The target is a phage-like protein from Citrobacter freundii. The site combines a helix, neighbouring strands and the loops around them.

Target sequence: MPELLRELKWSPDGCIVESIPAGVYSDGELPARAEKIATELGIIQFDGGDVHVAAEPTPEPEPPKTKREKTK

Starting antibody Fv: VH: EVKLVESGGGLVQPGGSRKLSCAASGFTINDYFMAWVRQAPGKGPEWVAFILADIPVAYYADTVTGRFTISRENAKNTLYLEMSSLRSEDTAMYYCARVGLETDDIRVFPYWGQGTSVTVSS VL: DVVMTQTPLSLPVSLGDQASISCRSSQSLLDRNGDNQLHWYLQKPGQSPKLLIYKASNRFSGVPDRFSGSGSGTDFTLKISRVEAEDLGVYFCSQGLRLPRTFGGGTKLEIK

In silico complex, binder last:
Amino acid sequence: MPELLRELKWSPDGCIVESIPAGVYSDGELPARAEKIATELGIIQFDGGDVHVAAEPTPEPEPPKTKREKTK
Amino acid sequence: EVKLVESGGGLVQPGGSRKLSCAASGFTINDYFMAWVRQAPGKGPEWVAFILADIPVAYYADTVTGRFTISRENAKNTLYLEMSSLRSEDTAMYYCARVGLETDDIRVFPYWGQGTSVTVSS
Amino acid sequence: DVVMTQTPLSLPVSLGDQASISCRSSQSLLDRNGDNQLHWYLQKPGQSPKLLIYKASNRFSGVPDRFSGSGSGTDFTLKISRVEAEDLGVYFCSQGLRLPRTFGGGTKLEIK
């Protein structure tokens, strides 16, 4: 059960900024890209914190944390 | 070579305003999360703000929320920090930083500018 | 906020000595990928911080192999195998797991 510790502002389509409120969500309820952004910001935690290699989220095909990695 | 050069600091009276600039070279600023980080004399660094790659979404430390605005100007490859309602506790060296490595996580600050000093004093 | 505590505050050494700096966090920095989001920086006099070690043990580009990091969870150590003059300055640990990002108060490495 992921928990957003703060409101996540993000853009699903690159044009419009949307908000996802702070709170607890069901597994798979958050979009994979939103989960990745929230993880990189450090505003999301999972059951037992971020501890353990076996319980990974289901990210998109490792989208770049920054565009530098996808270009360089 | 990644290079970040801050400017716009100086002496400001309490309640005053200041706009800092960070000129970036060696990379496209819009492609990266960017940060401002400050360091009061004799203290450890304190994160101030993030701006996300590609979109003008920002996050702020609670100590500056509502008073500071991070932004970028892609045409000039420049990051900004607009500061208002300045207080003595805002006195610090202000650094521009690029967030993230060439690797899988962007939770670290591998590149910092040399900083610009802001002193808030009567 | 995650509190980062460094010891010692000051570490006087002779050139060629081994140095060891400790960092503790108020909560575990281990993420779900098994990476510790703990980073080390060196700030030389009059300069900005420079990244040394990321994710507890990985040397950043250009960092000499006399620097090594270890630890997991809440307890981390930076070691310098043979201190050189260019290693002098203030070392900071930082956590990258939570917003706000937080830093330790620093350890000053200086010549006796």

Numbering is sequential along each chain. Antibody residues are labelled heavy or light, and all others belong to the target. Every structure and outcome here is computed from a model of the interface, not measured.

## Mutant 1

Q: What does light R32I do in CDR-L1?

A: Predicted binding is about the same, so the starting sequence remains the working design. Light Arg32 lies against Phe46, whereas isoleucine only grazes Asp50 and Val51. Heavy Ala58 gains a backbone hydrogen bond to Lys9, which may offset that loss.

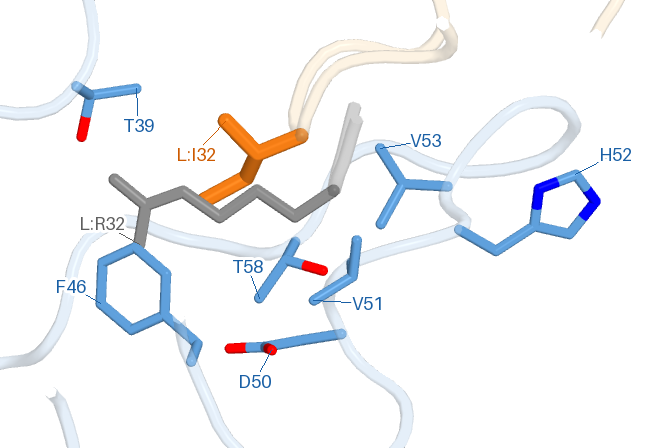
Light R32I, with the old side chain gray, the new one orange and target residues, including Phe46, Asp50 and Val51, blue. Only one of the repeated predictions is pictured each time, with dashes for its possible hydrogen bonds; only those that persist from model to model count as bonds in the text.

## Mutant 2

Q: How does heavy I106P fare in CDR-H3?

A: It is predicted to bind more tightly and becomes the working design. Isoleucine touches Glu40, Lys65 and Thr66, while proline keeps only Glu40, on the helix. The pose shifts, and heavy Tyr59 gains a hydrogen bond to the Glu7 backbone. Proline restricts backbone motion and may hold the loop in a suitable shape.

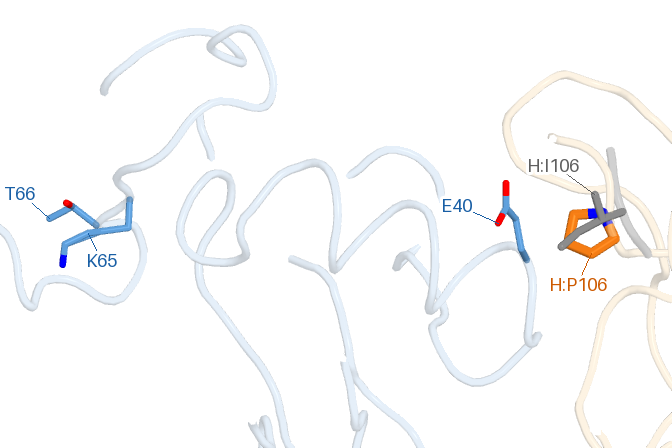
Heavy I106P with Glu40, Lys65 and Thr66.

## Mutant 3

Q: What follows from heavy F33W + light N33D, in CDR-H1 and CDR-L1?

A: The pair comes out ahead in the prediction, and both substitutions are carried forward. Heavy Phe33 rests on Leu41, and the larger tryptophan ring covers Glu40 too. Heavy Ala58 gains a backbone hydrogen bond to Lys9, and heavy Tyr59 settles against Lys9 while losing its bond to Glu7.

Light position 33 has no lasting target contact in either form. Broader coverage of the helix is therefore the likelier explanation, though neither substitution is tested alone.

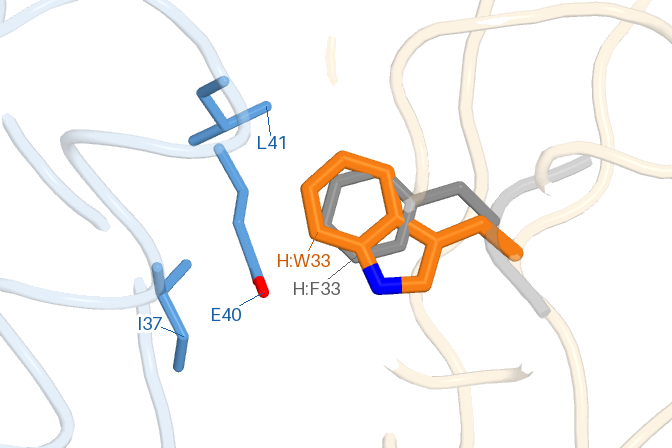
Heavy F33W with Ile37, Glu40 and Leu41.

## Mutant 4

Q: What happens with heavy A53K + light D35N, in CDR-H2 and CDR-L1?

A: Expected affinity hardly moves, and neither is kept. The pair makes the antibody more positive, but neither position steadily touches the target before or after.

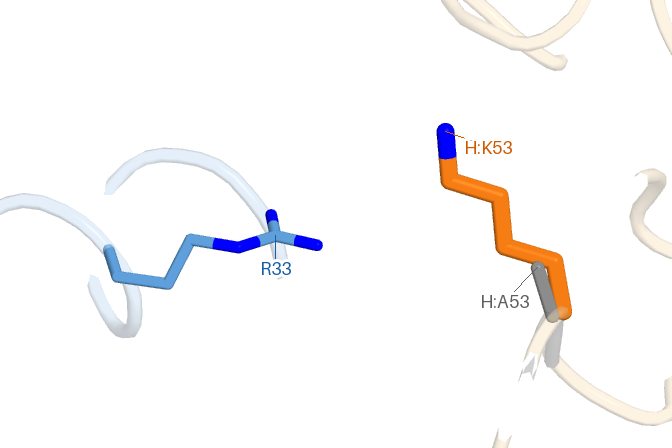
Heavy A53K with the target's Arg33.

## Mutant 5

Q: What is the effect of heavy D104I in CDR-H3?

A: It comes out level in the prediction and is set aside. Aspartate only brushes Lys36 and Glu40, and isoleucine finds no stable partner, so there seems to be little to lose or gain.

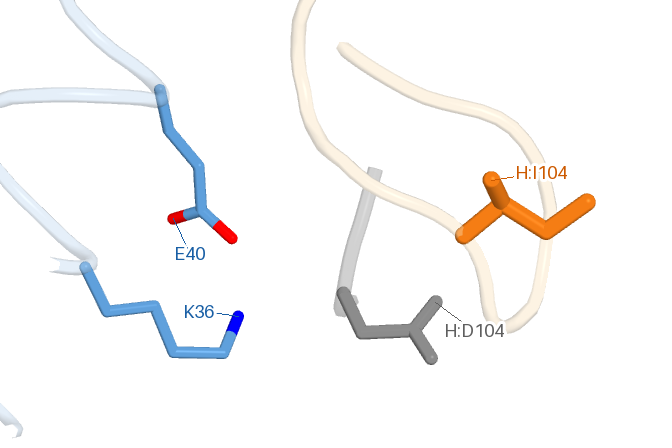
Heavy D104I with Lys36 and Glu40.

## Mutant 6

Q: How does heavy R107S + light L99V, in CDR-H3 and CDR-L3, compare?

A: It is predicted to bind much more weakly and is dropped. Heavy Arg107 lies against Thr39 and hydrogen-bonds to its backbone, contacts the short serine loses. At light position 99, valine still touches Leu41 and Ile43, but leucine's backbone hydrogen bonds to Arg6 and Gly42 give way to one with Leu41.

The pose shifts, bringing light Arg98 against Gly42. The lost hydrogen bonds plausibly matter, although the cost cannot be assigned to either substitution.

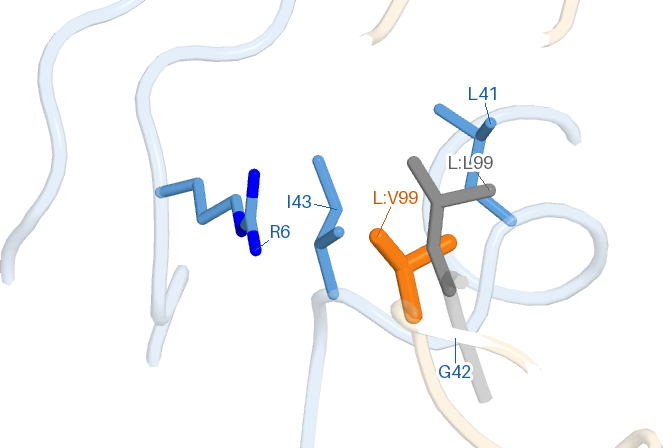
Light L99V with Arg6, Leu41, Gly42 and Ile43.

## Mutant 7

Q: What does heavy L52M + heavy I55H do in CDR-H2?

A: The pair is expected to reduce affinity, so the working design stands. Methionine rests on Ile37, which leucine only skims. Histidine keeps isoleucine's contact with Ser11 but trades Trp10 for Gly14, and the pose shifts. Losing nonpolar contact with the Trp10 ring may outweigh whatever methionine adds.

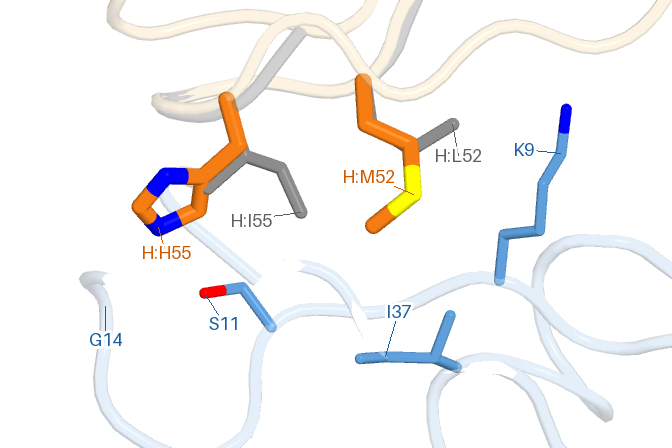
Heavy L52M + heavy I55H with Lys9, Ser11, Gly14 and Ile37, the old binder laid onto the new pose.

## Mutant 8

Q: Does heavy P110A in CDR-H3 change the picture?

A: Modelled binding stays similar, and proline is retained. The pose shifts, but neither residue has a persistent target contact.

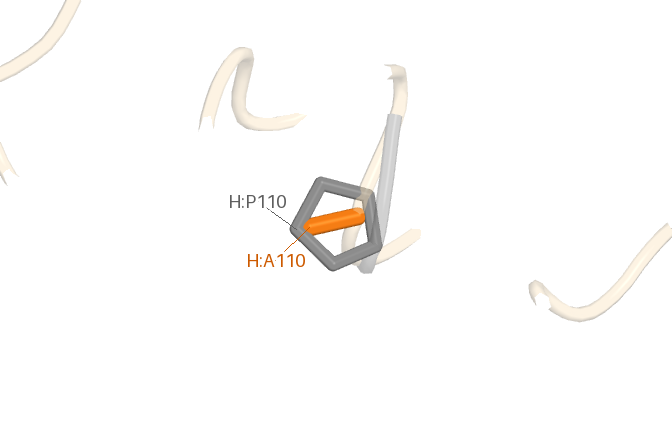
Heavy P110A, the old binder laid onto the new pose, with no target residue close enough to draw.

## Mutant 9

Q: What about heavy A53K + heavy D54G in CDR-H2?

A: The prediction is essentially a tie, and neither is adopted. Neither position engages the target steadily, before or after, which may be why the change in charge counts for little.

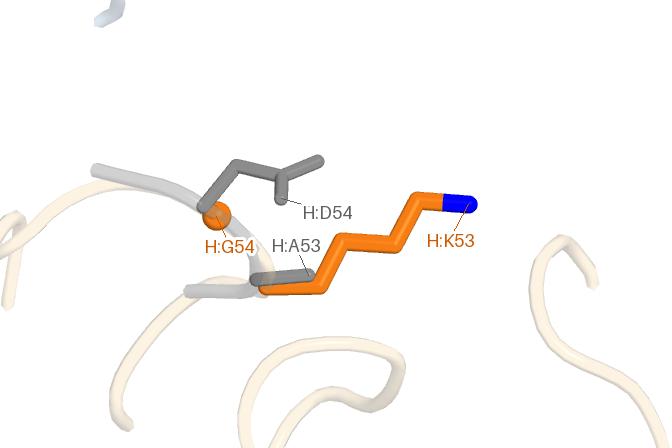
Heavy A53K + heavy D54G, with no target residue close enough to draw.

## Mutant 10

Q: How does heavy Y59W + light L99W, in CDR-H2 and CDR-L3, fare?

A: It falls far behind in the prediction and is discarded. Heavy Tyr59 touches Lys9 and Leu41 and hydrogen-bonds to the Lys9 backbone. Tryptophan there also reaches Leu8 and Ile43, but loses that bond. Light Trp99 keeps Ile43 and the Gly42 backbone bond, but leaves Leu41 and touches Arg6 without hydrogen-bonding to it.

In the shifted pose, heavy Trp33 gains Ile37, while heavy Ile55 loses Trp10 and heavy Ala58 loses its bond to Lys9. The added bulk may disturb the fit along this strand.

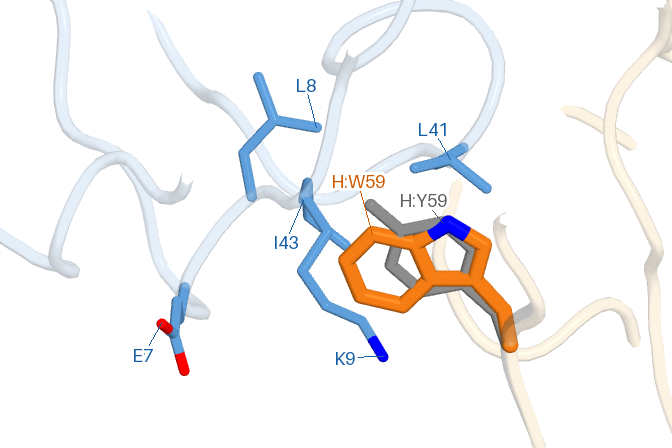
Heavy Y59W with Leu8, Lys9, Leu41 and Ile43, the old binder laid onto the new pose.

## Mutant 11

Q: What comes of light L97I + light L99F in CDR-L3?

A: Predicted affinity is roughly unchanged, so both leucines stay. Light position 97 only grazes Gly42 either way. Phenylalanine gives up Leu41 and the Arg6 hydrogen bond, but lies against Arg6 and Ile43 and preserves the Gly42 backbone bond. These contacts match those of light Trp99, hinting that heavy Y59W is the costlier part of the previous mutant.

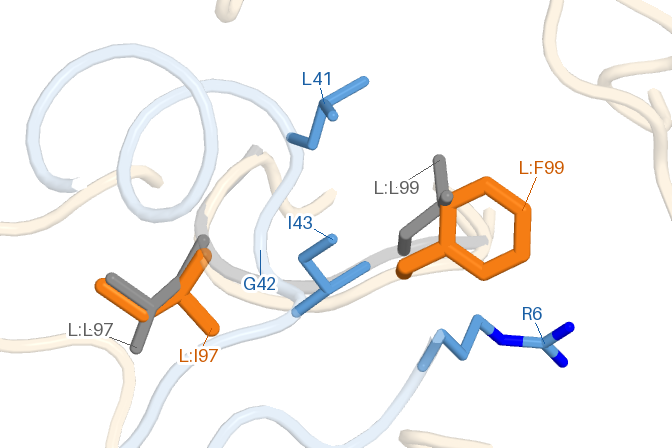
Light L97I + light L99F with Arg6, Leu41, Gly42 and Ile43, the old binder laid onto the new pose.

## Mutant 12

Q: What does heavy D54G do alone?

A: It makes no clear difference to predicted binding and is not kept. As in mutant 9, neither aspartate nor glycine holds on to the target.

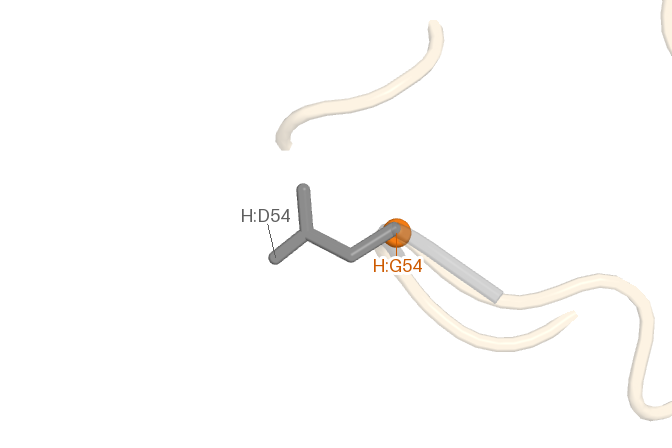
Heavy D54G, with no target residue near enough to show.

## Mutant 13

Q: What happens with heavy W33F + light R98Q, in CDR-H1 and CDR-L3?

A: The pair is expected to reduce affinity sharply and is rejected. Phenylalanine keeps Leu41 but exchanges Glu40 for Arg68. Light Arg98 hydrogen-bonds to the Ile44 backbone, whereas the shorter glutamine makes only glancing contacts.

As the pose shifts, heavy Leu52 meets Leu41 and light Leu99 leaves it. Lys9 loses its bond to heavy Ala58 and its packing with heavy Tyr59. Both the smaller ring and the missing arginine may contribute.

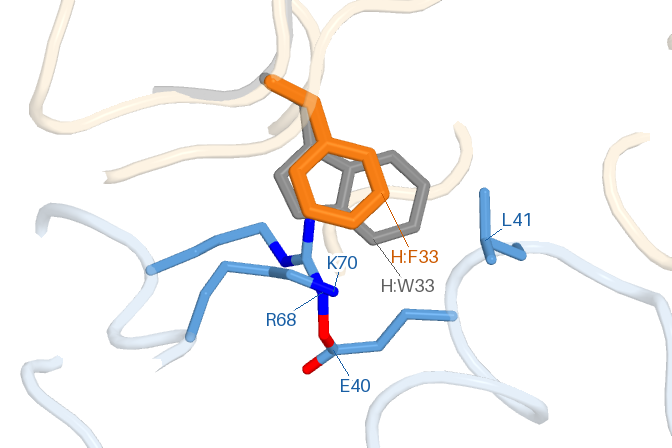
Heavy W33F with Glu40, Leu41, Arg68 and Lys70, the old binder laid onto the new pose.

## Mutant 14

Q: How does heavy L52M + heavy Y59Q compare?

A: Much weaker binding is predicted, and neither is carried forward. Methionine again reaches Ile37. Glutamine retains Leu41 but loses tyrosine's packing and hydrogen bond with Lys9. Heavy Ala58 also loses its Lys9 bond, heavy Trp33 loses Glu40, and light Leu99 loses Leu41.

Together with mutant 10, this suggests that tyrosine's ring and hydroxyl suit the space between strand and helix, though it is never replaced alone.

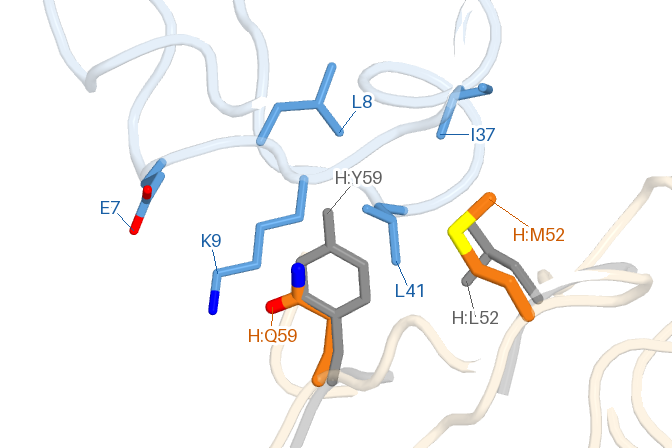
Heavy L52M + heavy Y59Q with Glu7, Leu8, Lys9, Ile37 and Leu41.

## Mutant 15

Q: What is the effect of heavy D105G in CDR-H3?

A: It finishes about even in the prediction, and aspartate stays. The pose moves, but neither residue makes sustained contact with the target.

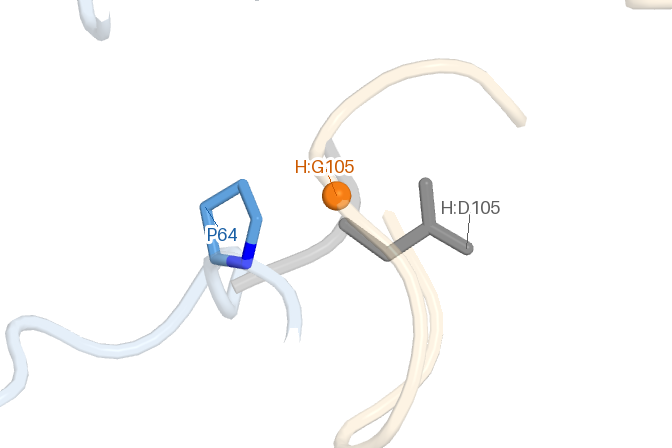
Heavy D105G with Pro64, the old binder laid onto the new pose.

## Mutant 16

Q: What follows from light R32G + light L99G?

A: This mutant comes out far behind in the prediction and is dropped. Glycine removes the light Arg32 side chain from Phe46 and the light Leu99 side chain from Leu41 and Ile43. The antibody cannot be placed reliably, so its new contacts are unknown. Since light R32I is tolerated, lost packing and added flexibility at light position 99 are plausible but unproven causes.

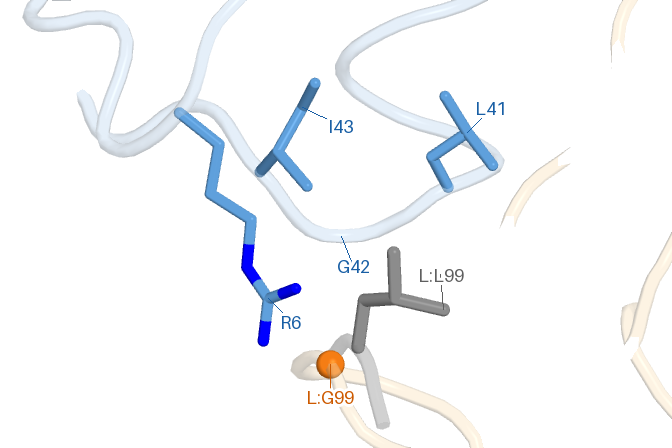
Light L99G with Arg6, Leu41, Gly42 and Ile43, the mutant laid onto the earlier design's pose.

## What the predictions favor

The best design carries heavy F33W + heavy I106P + light N33D. It is predicted to bind much more tightly than the start, with moderate confidence in the modelled interface.

Final sequence: VH: EVKLVESGGGLVQPGGSRKLSCAASGFTINDYWMAWVRQAPGKGPEWVAFILADIPVAYYADTVTGRFTISRENAKNTLYLEMSSLRSEDTAMYYCARVGLETDDPRVFPYWGQGTSVTVSS VL: DVVMTQTPLSLPVSLGDQASISCRSSQSLLDRDGDNQLHWYLQKPGQSPKLLIYKASNRFSGVPDRFSGSGSGTDFTLKISRVEAEDLGVYFCSQGLRLPRTFGGGTKLEIK

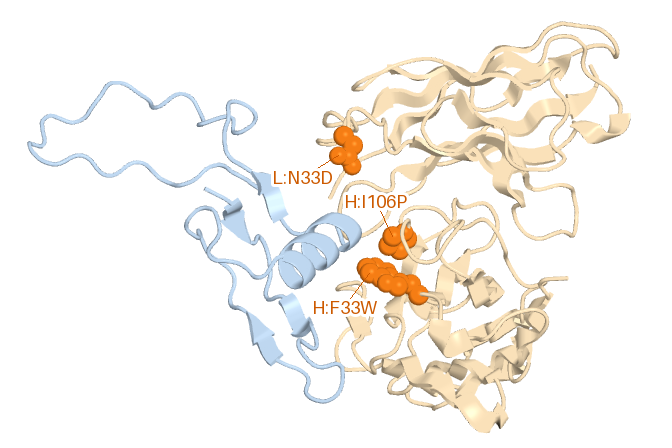
The final complex, with the target pale blue, the antibody pale orange and side chains that differ from the start as orange spheres.

The predictions favor a binder that covers the surface around Leu41 and hydrogen-bonds to the exposed backbone nearby. At the helix, that means a broad ring at heavy Trp33, a compact, rigid heavy Pro106, and long hydrogen-bond donors: heavy Arg107 for Thr39, and the untested light Arg101 for Glu40 and Leu41.

Along the strands, they favor heavy Tyr59 and the heavy Ala58 backbone bonding to Lys9, nonpolar heavy Ile55 against Trp10, and light Arg98 reaching Ile44. Light position 99 appears to suit leucine or phenylalanine, which touch Ile43 while the backbone pairs with Gly42.

Changing charge at positions with no steady contact brings no clear predicted gain by itself. The substitutions to avoid, on evidence from paired changes, are those that shorten heavy Arg107 or light Arg98, replace heavy Tyr59, make heavy Ile55 polar, or shrink heavy Trp33 or light Leu99.